Substitutions in a minibinder against an acidic surface of a barstar-domain protein

The site considered here is largely helical and crowded with aspartates, among which lie a few tryptophans, alanines and neutral polar residues. Carboxylates are strongly hydrated, so a binder that covers them must make up for the water it displaces, with little nonpolar surface to draw on. The target is a barstar (barnase inhibitor) domain-containing protein from Zoogloeaceae, and the binder is a 91-residue minibinder.

Target sequence, possibly a single domain of the protein: MTPAPAHDTLPALLANPARAGVRPLPPGTAANLKAAALQLGFHTAEIDLAACPDKAEVLRAFETAFALPDWFGHNWDALSDCLADLSWLQRPGYLLLAQGGSGLRTRSPETLDTLLDILRDASRGWAQDAVPFWVFLDLGNPPVEGKVQAR

Starting binder sequence: MSELLERLRRKRRAGLPIRLVAVDPKDGSTYEQYLGSDADIFKIDVQPNKDDDVLGKARYDGSKSPDENKREARQRFFRRVRKARREAAAQ

Co-folded model of the target and the binder:
């Protein structure tokens, strides 16, 4: 039985570009999200941010997860350009699952902030083309933009 | 189809720089940047003519920071690329 929220199934939710964006990864859902994305023919990227102590390792993780081309310049602007292009993947949608991010948030909040800005821009740009670009991030439980955590 | 996608493909295959230009409509000030580079967008003294080295043109807004202008010009360019690919796939 599916849950009864505003959508019938997980594939139907993921296929809706208006709902796509950068969101917290709900516990225990990564396998189901990946399966739904694969059913839709999406490119599915998985990144273990716990293995990424700094900017260089984040960029290498994206190089692998999105099969970035040989001309990828290993800087933030190059990543932004690649995520806005993705012509080598040409899929009806994209799903990124990023786990283990609490350490990166603590060690290098500026790296995480820059990455989040890039991912939000990418998702917004793809939504203008009616292509879902989903990002689910597990950064631990400190507040996500604008939320106040109860004591 | 097109012209944009063929020019982009040629430059990438050849390892050539891909240049974008933004012009401030208030005074004609012209700025350039290169895709894949983390160098700042920078002002140039002479507007490029219509040569093969400029793949995208945008408006420069002097009320925004250089970083904002750099990002917006890149987003505009890649929207054009994605639109061209979508149209080519529909044929």
């Amino acid at each position: 039985m599916t849950p009864a929220p505003a959508h019938d199934t997980l594939p139907a939710l993921l296929a809706n570009p208006a709902r796509a964006g950068v969101r917290p990864l709900p516990p225990g859902t990564a396998a189901n999200l990946k399966a739904a994305a694969l059913q839709l023919g999406f490119h599915t990227a998985e990144i273990d941010l716990a293995a990424c102590p700094d900017k260089a390792e984040v960029l290498r993780a994206f190089e692998t997860a999105f099969a970035l081309p040989d001309w990828f310049g290993h800087n933030w602007d190059a990543l932004s350009d690649c995520l806005a292009d993705l012509s080598w993947l040409q899929r009806p949608g994209y799903l990124l699952l990023a786990q283990g991010g609490s350490g990166l948030r603590t060690r290098s909040p500026e790296t995480l902030d820059t990455l989040l800005d890039i991912l939000r821009d990418a998702s917004r740009g793809w939504a203008q083309d009616a292509v879902p670009f989903w990002v689910f991030l597990d950064l631990g439980n400190p507040p996500v933009e604008g939320k106040v955590q109860a004591r | 189809m097109s012209e944009l996608l063929e020019r982009l493909r040629r430059k990438r295959r050849a390892g050539l720089p891909i240049r974008l230009v933004a012009v401030d409509p208030k005074d004609g000030s012209t700025y350039e940047q290169y895709l894949g580079s983390d160098a700042d967008i920078f002002k140039i003294d002479v507007q490029p003519n219509k040569d093969d080295d400029v793949l995208g043109k945008a408006r420069y807004d002097g009320s925004k920071s250089p970083d904002e202008n750099k990002r917006e010009a890149r987003q505009r360019f890649f929207r054009r690329v994605r639109k061209a690919r979508r149209e080519a796939a529909a044929q």

All structures and effects are computed, so each outcome reflects a predicted interface and not a measurement. Each mutant is made from the running best and compared with it.

(1) Arg9→Glu/Lys26→Asp gives a much higher predicted affinity than the start and becomes the running best. The starting binder cannot be placed reliably on the target, whereas this mutant can. Neither binder Glu9 in helix 1 nor Asp26 in a loop keeps a steady contact with the target, so contacts do not explain the gain. The charge reversals may act indirectly, through the binder's own fold or charge distribution.

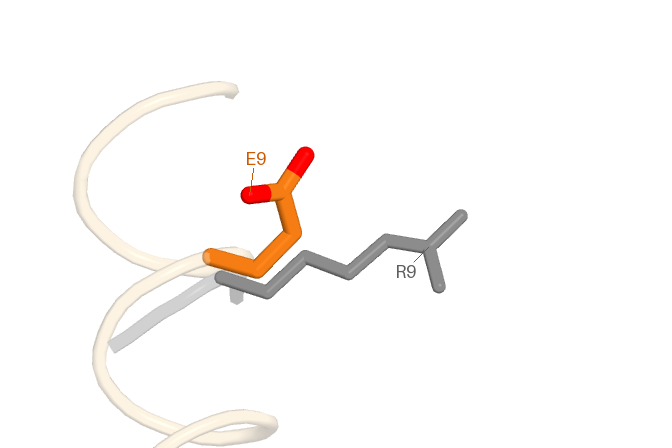
Binder Arg9→Glu, with the old side chain gray and the new one orange; target residues, blue in the close-ups, are too distant to appear here. The close-ups each come from a single predicted structure, whose polar contacts are dashed; some don't hold up in repeat predictions, and the text doesn't count them.

(2) With Arg12→Gln/Phe78→Tyr, predicted affinity is much lower. In the running best, binder Arg12 in helix 1 lies against target Trp71 and forms a salt bridge with target Asp85, while binder Phe78 in helix 2 rests on target Asp81, Ala84 and Asp85. Glutamine removes the charge and tyrosine adds a hydroxyl. The mutant has no well-defined binding mode, and this pair alone cannot show which change is responsible.

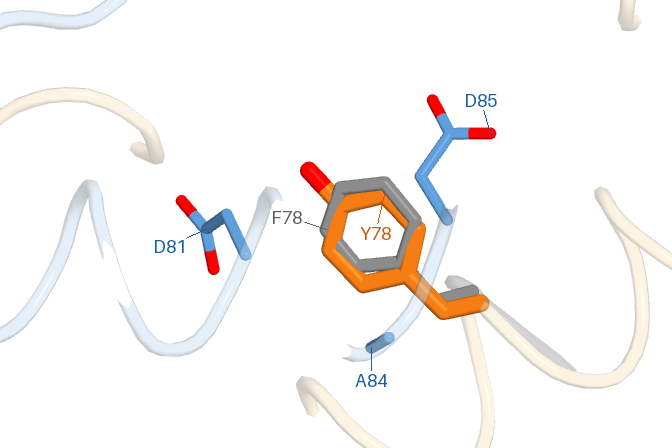
Binder Phe78→Tyr beside target Asp81, Ala84 and Asp85.

(3) Arg12→Tyr lowers predicted affinity sharply, and the binder's placement becomes uncertain. A tyrosine ring could in principle lie against target Trp71, but it cannot form the salt bridge with target Asp85. This suggests that the position needs arginine's charge and reach as well as its packing surface.

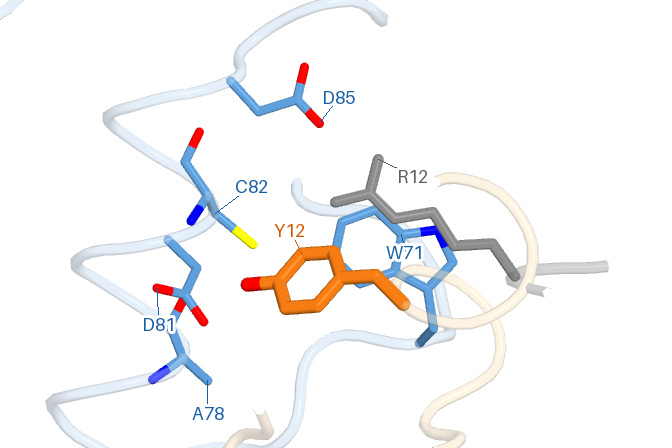
Binder Arg12→Tyr, overlaid on the earlier pose, near target Trp71, Asp81 and Asp85.

(4) For Leu35→Ala/Arg85→Glu, predicted affinity is far lower, and no reliable complex is modelled. Binder Leu35, in a loop, only grazes target Asp81, whereas binder Arg85 in helix 2 pairs with target Asp85 and both packs against and hydrogen-bonds to target Ser87. A glutamate facing an aspartate should be repelled, making it the likelier cause, although the mutations are not separated.

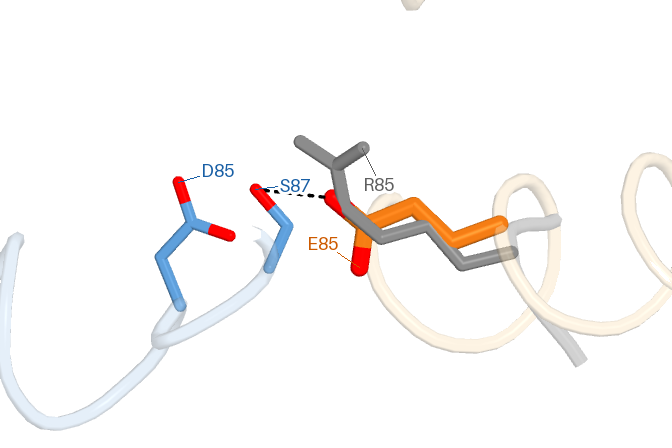
Binder Arg85→Glu with target Asp85 and Ser87.

(5) Lys70→Tyr/Phe78→Trp, both in helix 2, has a lower predicted affinity. The salt bridge from binder Lys70 to target Asp77 disappears, and the tyrosine finds no lasting partner. Binder Trp78 keeps the packing of the phenylalanine and adds a hydrogen bond to target Asp81, while the backbone of binder Gly36 loses its hydrogen bond to target Asn75. The losses appear to outweigh the addition.

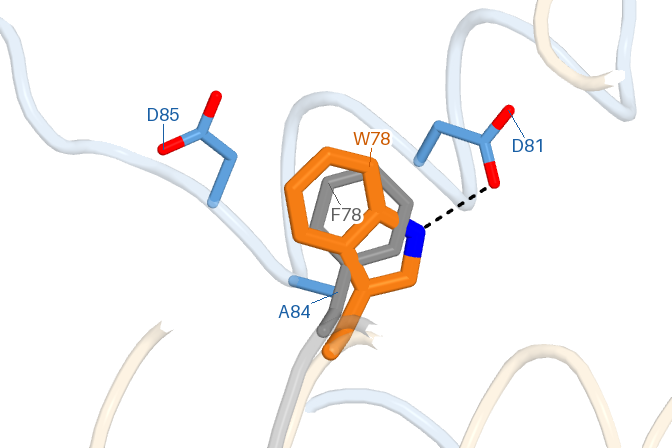
Binder Phe78→Trp against target Asp81, Ala84 and Asp85.

(6) Predicted affinity is much lower with Arg12→His/Arg82→Lys. Binder Arg82 in helix 2 hydrogen-bonds to the backbone of target Ala84 and Gly125, lies against target Trp126 and Asp129, and forms a salt bridge with the latter. Lysine offers fewer hydrogen-bond donors there, and a short, mostly neutral histidine at binder position 12 is a poor partner for target Asp85. Either change could account for the mutant's lack of a settled pose.

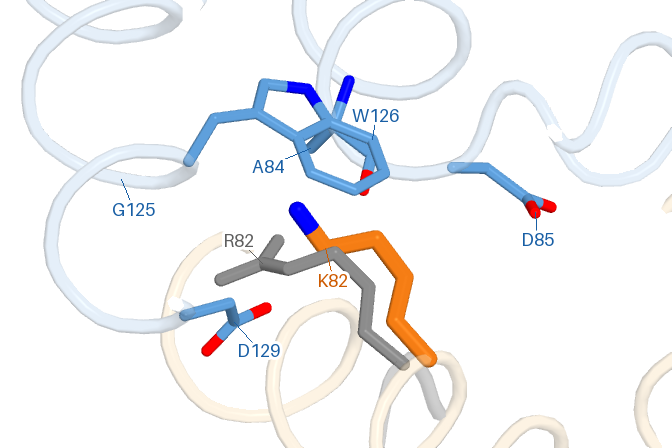
Binder Arg82→Lys, overlaid on the earlier pose, among target Ala84, Gly125, Trp126 and Asp129.

(7) Arg85→Lys/Arg86→Ser yields a far lower predicted affinity and no dependable docking. These adjacent arginines of binder helix 2 form salt bridges with target Asp85 and Asp129, respectively. Serine has neither the charge nor the length to replace Arg86, and lysine may not reproduce the hydrogen bond from binder Arg85 to target Ser87. Their separate costs are unresolved.

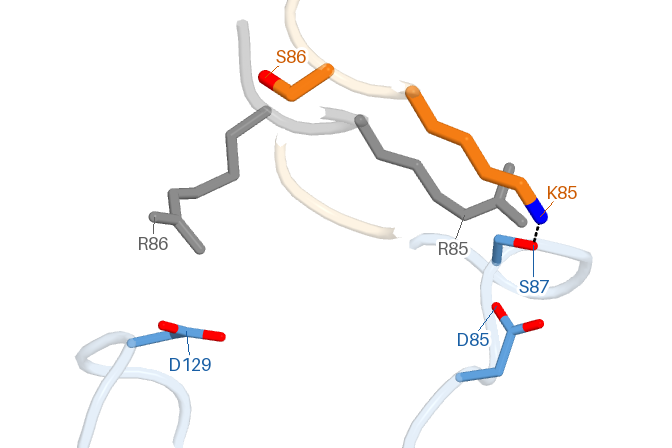
Binder Arg85→Lys/Arg86→Ser with target Asp85, Ser87 and Asp129.

(8) When Arg82→Lys is made alone, predicted affinity is again much lower and the complex is poorly defined. Positive charge is retained, so charge is not sufficient here. The flat guanidinium group of arginine donates hydrogen bonds in several directions, which probably lets it join the backbone of target Ala84 and Gly125 to the side chain of target Asp129 in a way that an amine cannot.

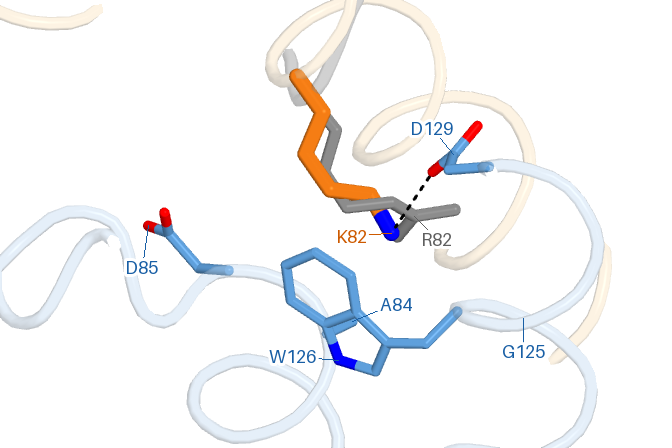
Binder Arg82→Lys near target Ala84, Gly125, Trp126 and Asp129.

(9) Phe78→His/Arg82→Leu lowers predicted affinity greatly, leaving no trustworthy pose. Leucine can make none of the polar contacts of binder Arg82, and histidine offers a smaller, more polar ring to the patch around target Ala84. Given mutant 8, loss of the arginine may suffice, so little can be concluded about histidine.

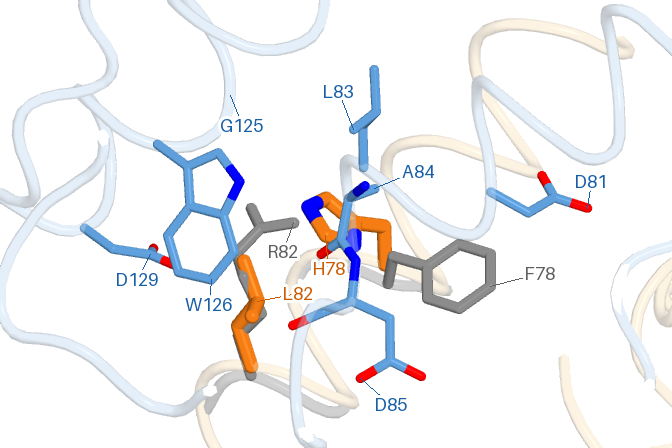
Binder Phe78→His/Arg82→Leu, overlaid on the earlier pose, with target Asp81, Ala84, Asp85, Trp126 and Asp129.

(10) Asp38→Gly/Val81→Asp has a much lower predicted affinity and cannot be docked with confidence. Binder Asp38 sits in a loop against target Asn75, and glycine removes that side chain and may loosen the loop. Binder Val81 has no persistent target contact, but an aspartate in its place brings negative charge to helix 2, which faces an acidic surface. Both explanations are plausible.

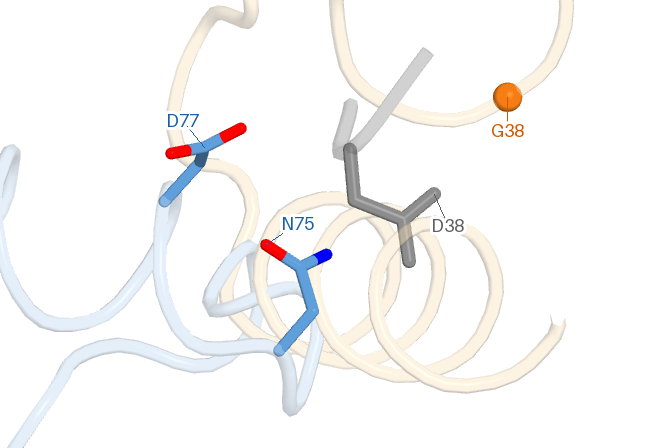
Binder Asp38→Gly, overlaid on the earlier pose, near target Asn75 and Asp77.

(11) With Gly36→Ser/Gln75→Arg, predicted affinity is far lower and the binding mode is uncertain. The backbone of binder Gly36, in a loop, hydrogen-bonds to target Asn75 and Asp81, while binder Gln75 in helix 2 merely brushes target Asp121. A side chain at position 36 may obstruct the loop's close approach or alter its conformation, but a contribution from the new arginine cannot be excluded.

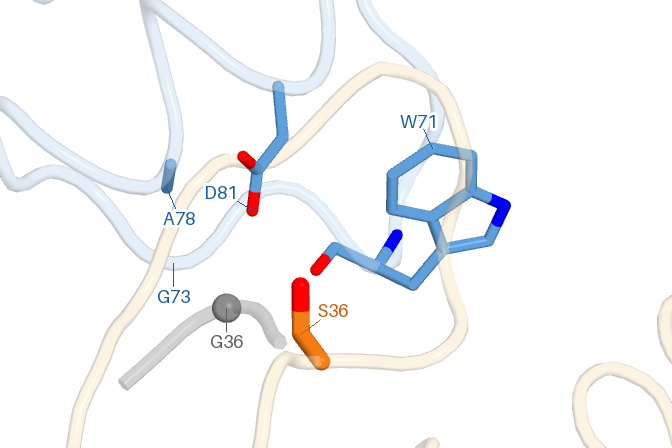
Binder Gly36→Ser, overlaid on the earlier pose, beside target Trp71, Gly73, Ala78 and Asp81.

(12) Arg74→Pro makes predicted affinity much lower, with no convincing placement on the target. Binder Arg74 forms a salt bridge with target Asp81. Proline removes the charge and, lacking an amide hydrogen, probably also distorts helix 2, which carries most of the interface.

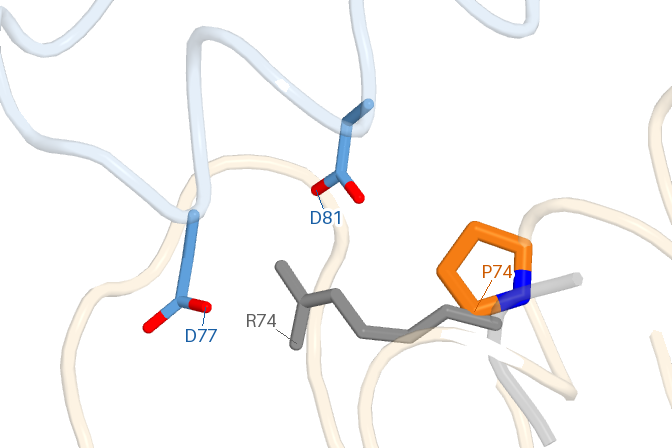
Binder Arg74→Pro with target Asp77 and Asp81.

(13) For Phe78→Trp alone, predicted affinity is higher, and the mutant becomes the running best. The indole covers target Asp81, Ala84 and Asp85 as the phenyl ring does and also hydrogen-bonds to target Asp81. A large aromatic side chain bearing a polar group seems to suit a patch where a methyl group lies among carboxylates. The result also points to Lys70→Tyr as the source of the loss in mutant 5.

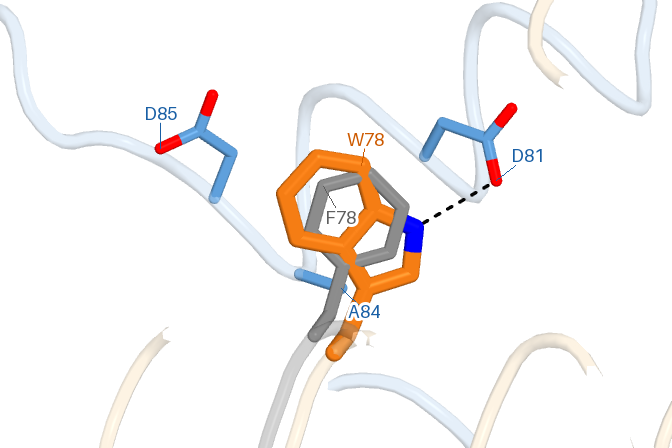
Binder Phe78→Trp with target Asp81, Ala84 and Asp85.

(14) Asp40→Pro/Arg79→His gives a higher predicted affinity, and both mutations are carried forward. In helix 2, binder Arg79 rests against target Gln128, whereas His79 hydrogen-bonds to it. Binder Arg82 gains packing against target Gly125, and binder Arg85 trades its packing against target Ser87 for a hydrogen bond to the backbone of target Asp85. Binder position 40 makes no steady target contact before or after, though proline may stiffen its loop. The gain cannot be assigned to either mutation alone.

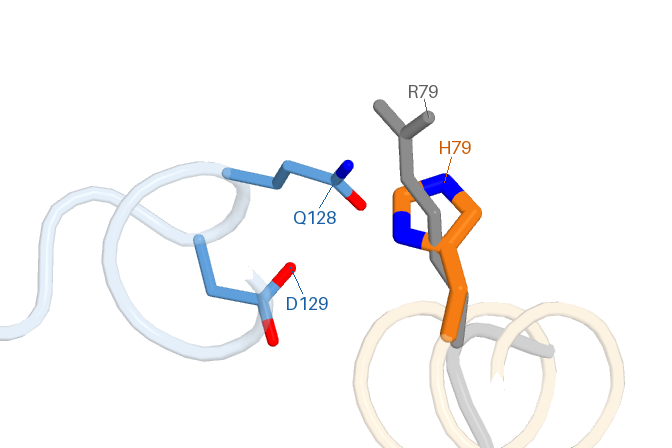
Binder Arg79→His beside target Gln128 and Asp129.

(15) Trp78→Tyr leaves predicted affinity essentially unchanged, and the running best keeps tryptophan. Tyrosine covers the same target residues without the hydrogen bond to target Asp81. Elsewhere, the backbones of binder Gly36 and Ser37 gain hydrogen bonds to target Asp77, and binder Arg71 settles against target Asp121. Contacts are lost from binder Gly36, Arg74 and Gln75 to target Asn75, Asp77 and Asp121, respectively. The indole hydrogen bond thus appears dispensable, or is offset by these shifts.

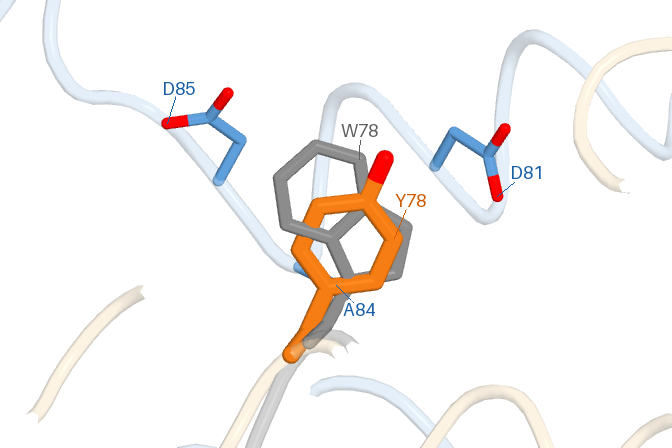
Binder Trp78→Tyr against target Asp81, Ala84 and Asp85.

(16) Predicted affinity is much lower for Arg86→Pro. The salt bridge to target Asp129 is lost, as are the hydrogen bond from binder Gln75 to target Asp121 and the packing of binder Arg82 against target Gly125. New contacts from binder His79 to target Asp129 and from binder Arg85 to target Ser87 evidently do not compensate. Both the missing charge and a disturbed end of helix 2 may contribute.

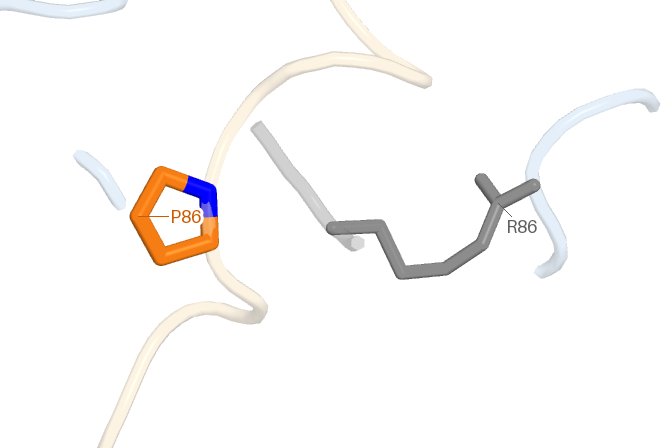
Binder Arg86→Pro, with the earlier binder overlaid on the new pose and no target residue near enough to be drawn.

(17) Arg12→Gln/Trp78→Tyr results in a far lower predicted affinity. Binder Tyr78 preserves the aromatic packing, but binder Gln12 only skims target Trp71 and Asp85, with no salt bridge. Hydrogen bonds from binder Gln75 to target Asp121 and from binder Arg85 to the backbone of target Asp85 also disappear. Because Trp78→Tyr alone is neutral, the loss is best attributed to Arg12→Gln, which probably explains mutant 2 as well.

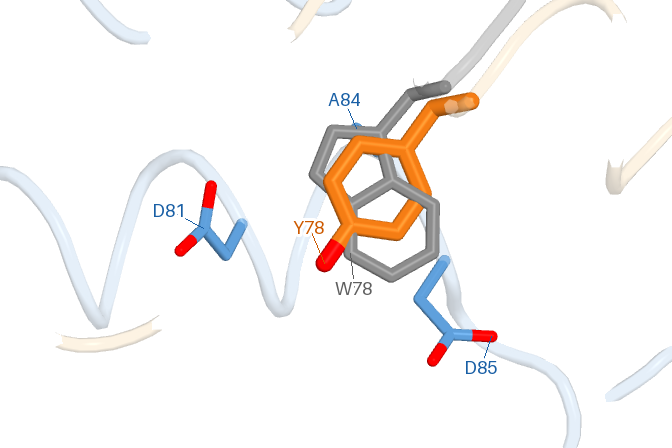
Binder Trp78→Tyr near target Asp81, Ala84 and Asp85.

The best design overall is mutant 14, which carries Arg9→Glu/Lys26→Asp/Asp40→Pro/Phe78→Trp/Arg79→His. Its predicted affinity is much higher than that of the start, and its interface is modelled with confidence.

Final binder sequence: MSELLERLERKRRAGLPIRLVAVDPDDGSTYEQYLGSDAPIFKIDVQPNKDDDVLGKARYDGSKSPDENKREARQRFWHRVRKARREAAAQ

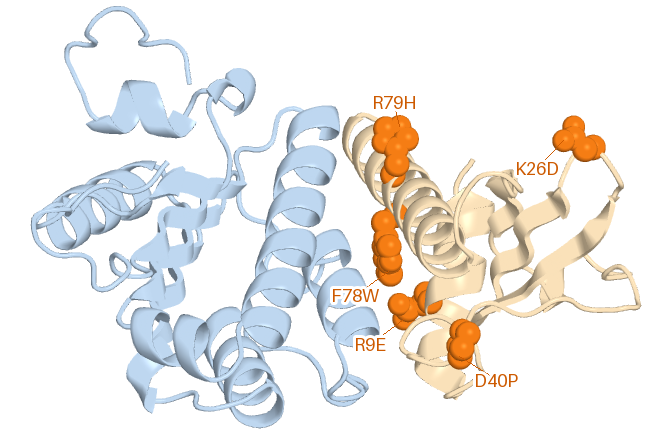
The final complex, with the target pale blue, the binder pale orange and the side chains that differ from the start as orange spheres.

The predictions favor a binder that meets the target's aspartates with long, basic side chains on an unbroken helix. Binder Lys70, Arg71, Arg74, Arg85 and Arg86 pair with target Asp77, Asp121, Asp81, Asp85 and Asp129, respectively, although Arg71 is untested. The case for arginine itself is clearest at binder position 82, which spans target backbone, Trp126 and Asp129 and does not accept lysine. Arginine is also preferred at binder position 12, against target Trp71 and Asp85.

Binder position 78 is best served by a large aromatic residue over target Ala84, with tryptophan ahead of phenylalanine and tyrosine comparable to tryptophan. Evidence from paired mutations supports keeping binder Gly36 and Asp38 beside target Asn75, binder His79 opposite target Gln128, and binder Glu9, Asp26 and Pro40 outside the contact surface. The predictions disfavor proline at the contact positions of helix 2 and neutral or acidic replacements for the basic residues that form salt bridges.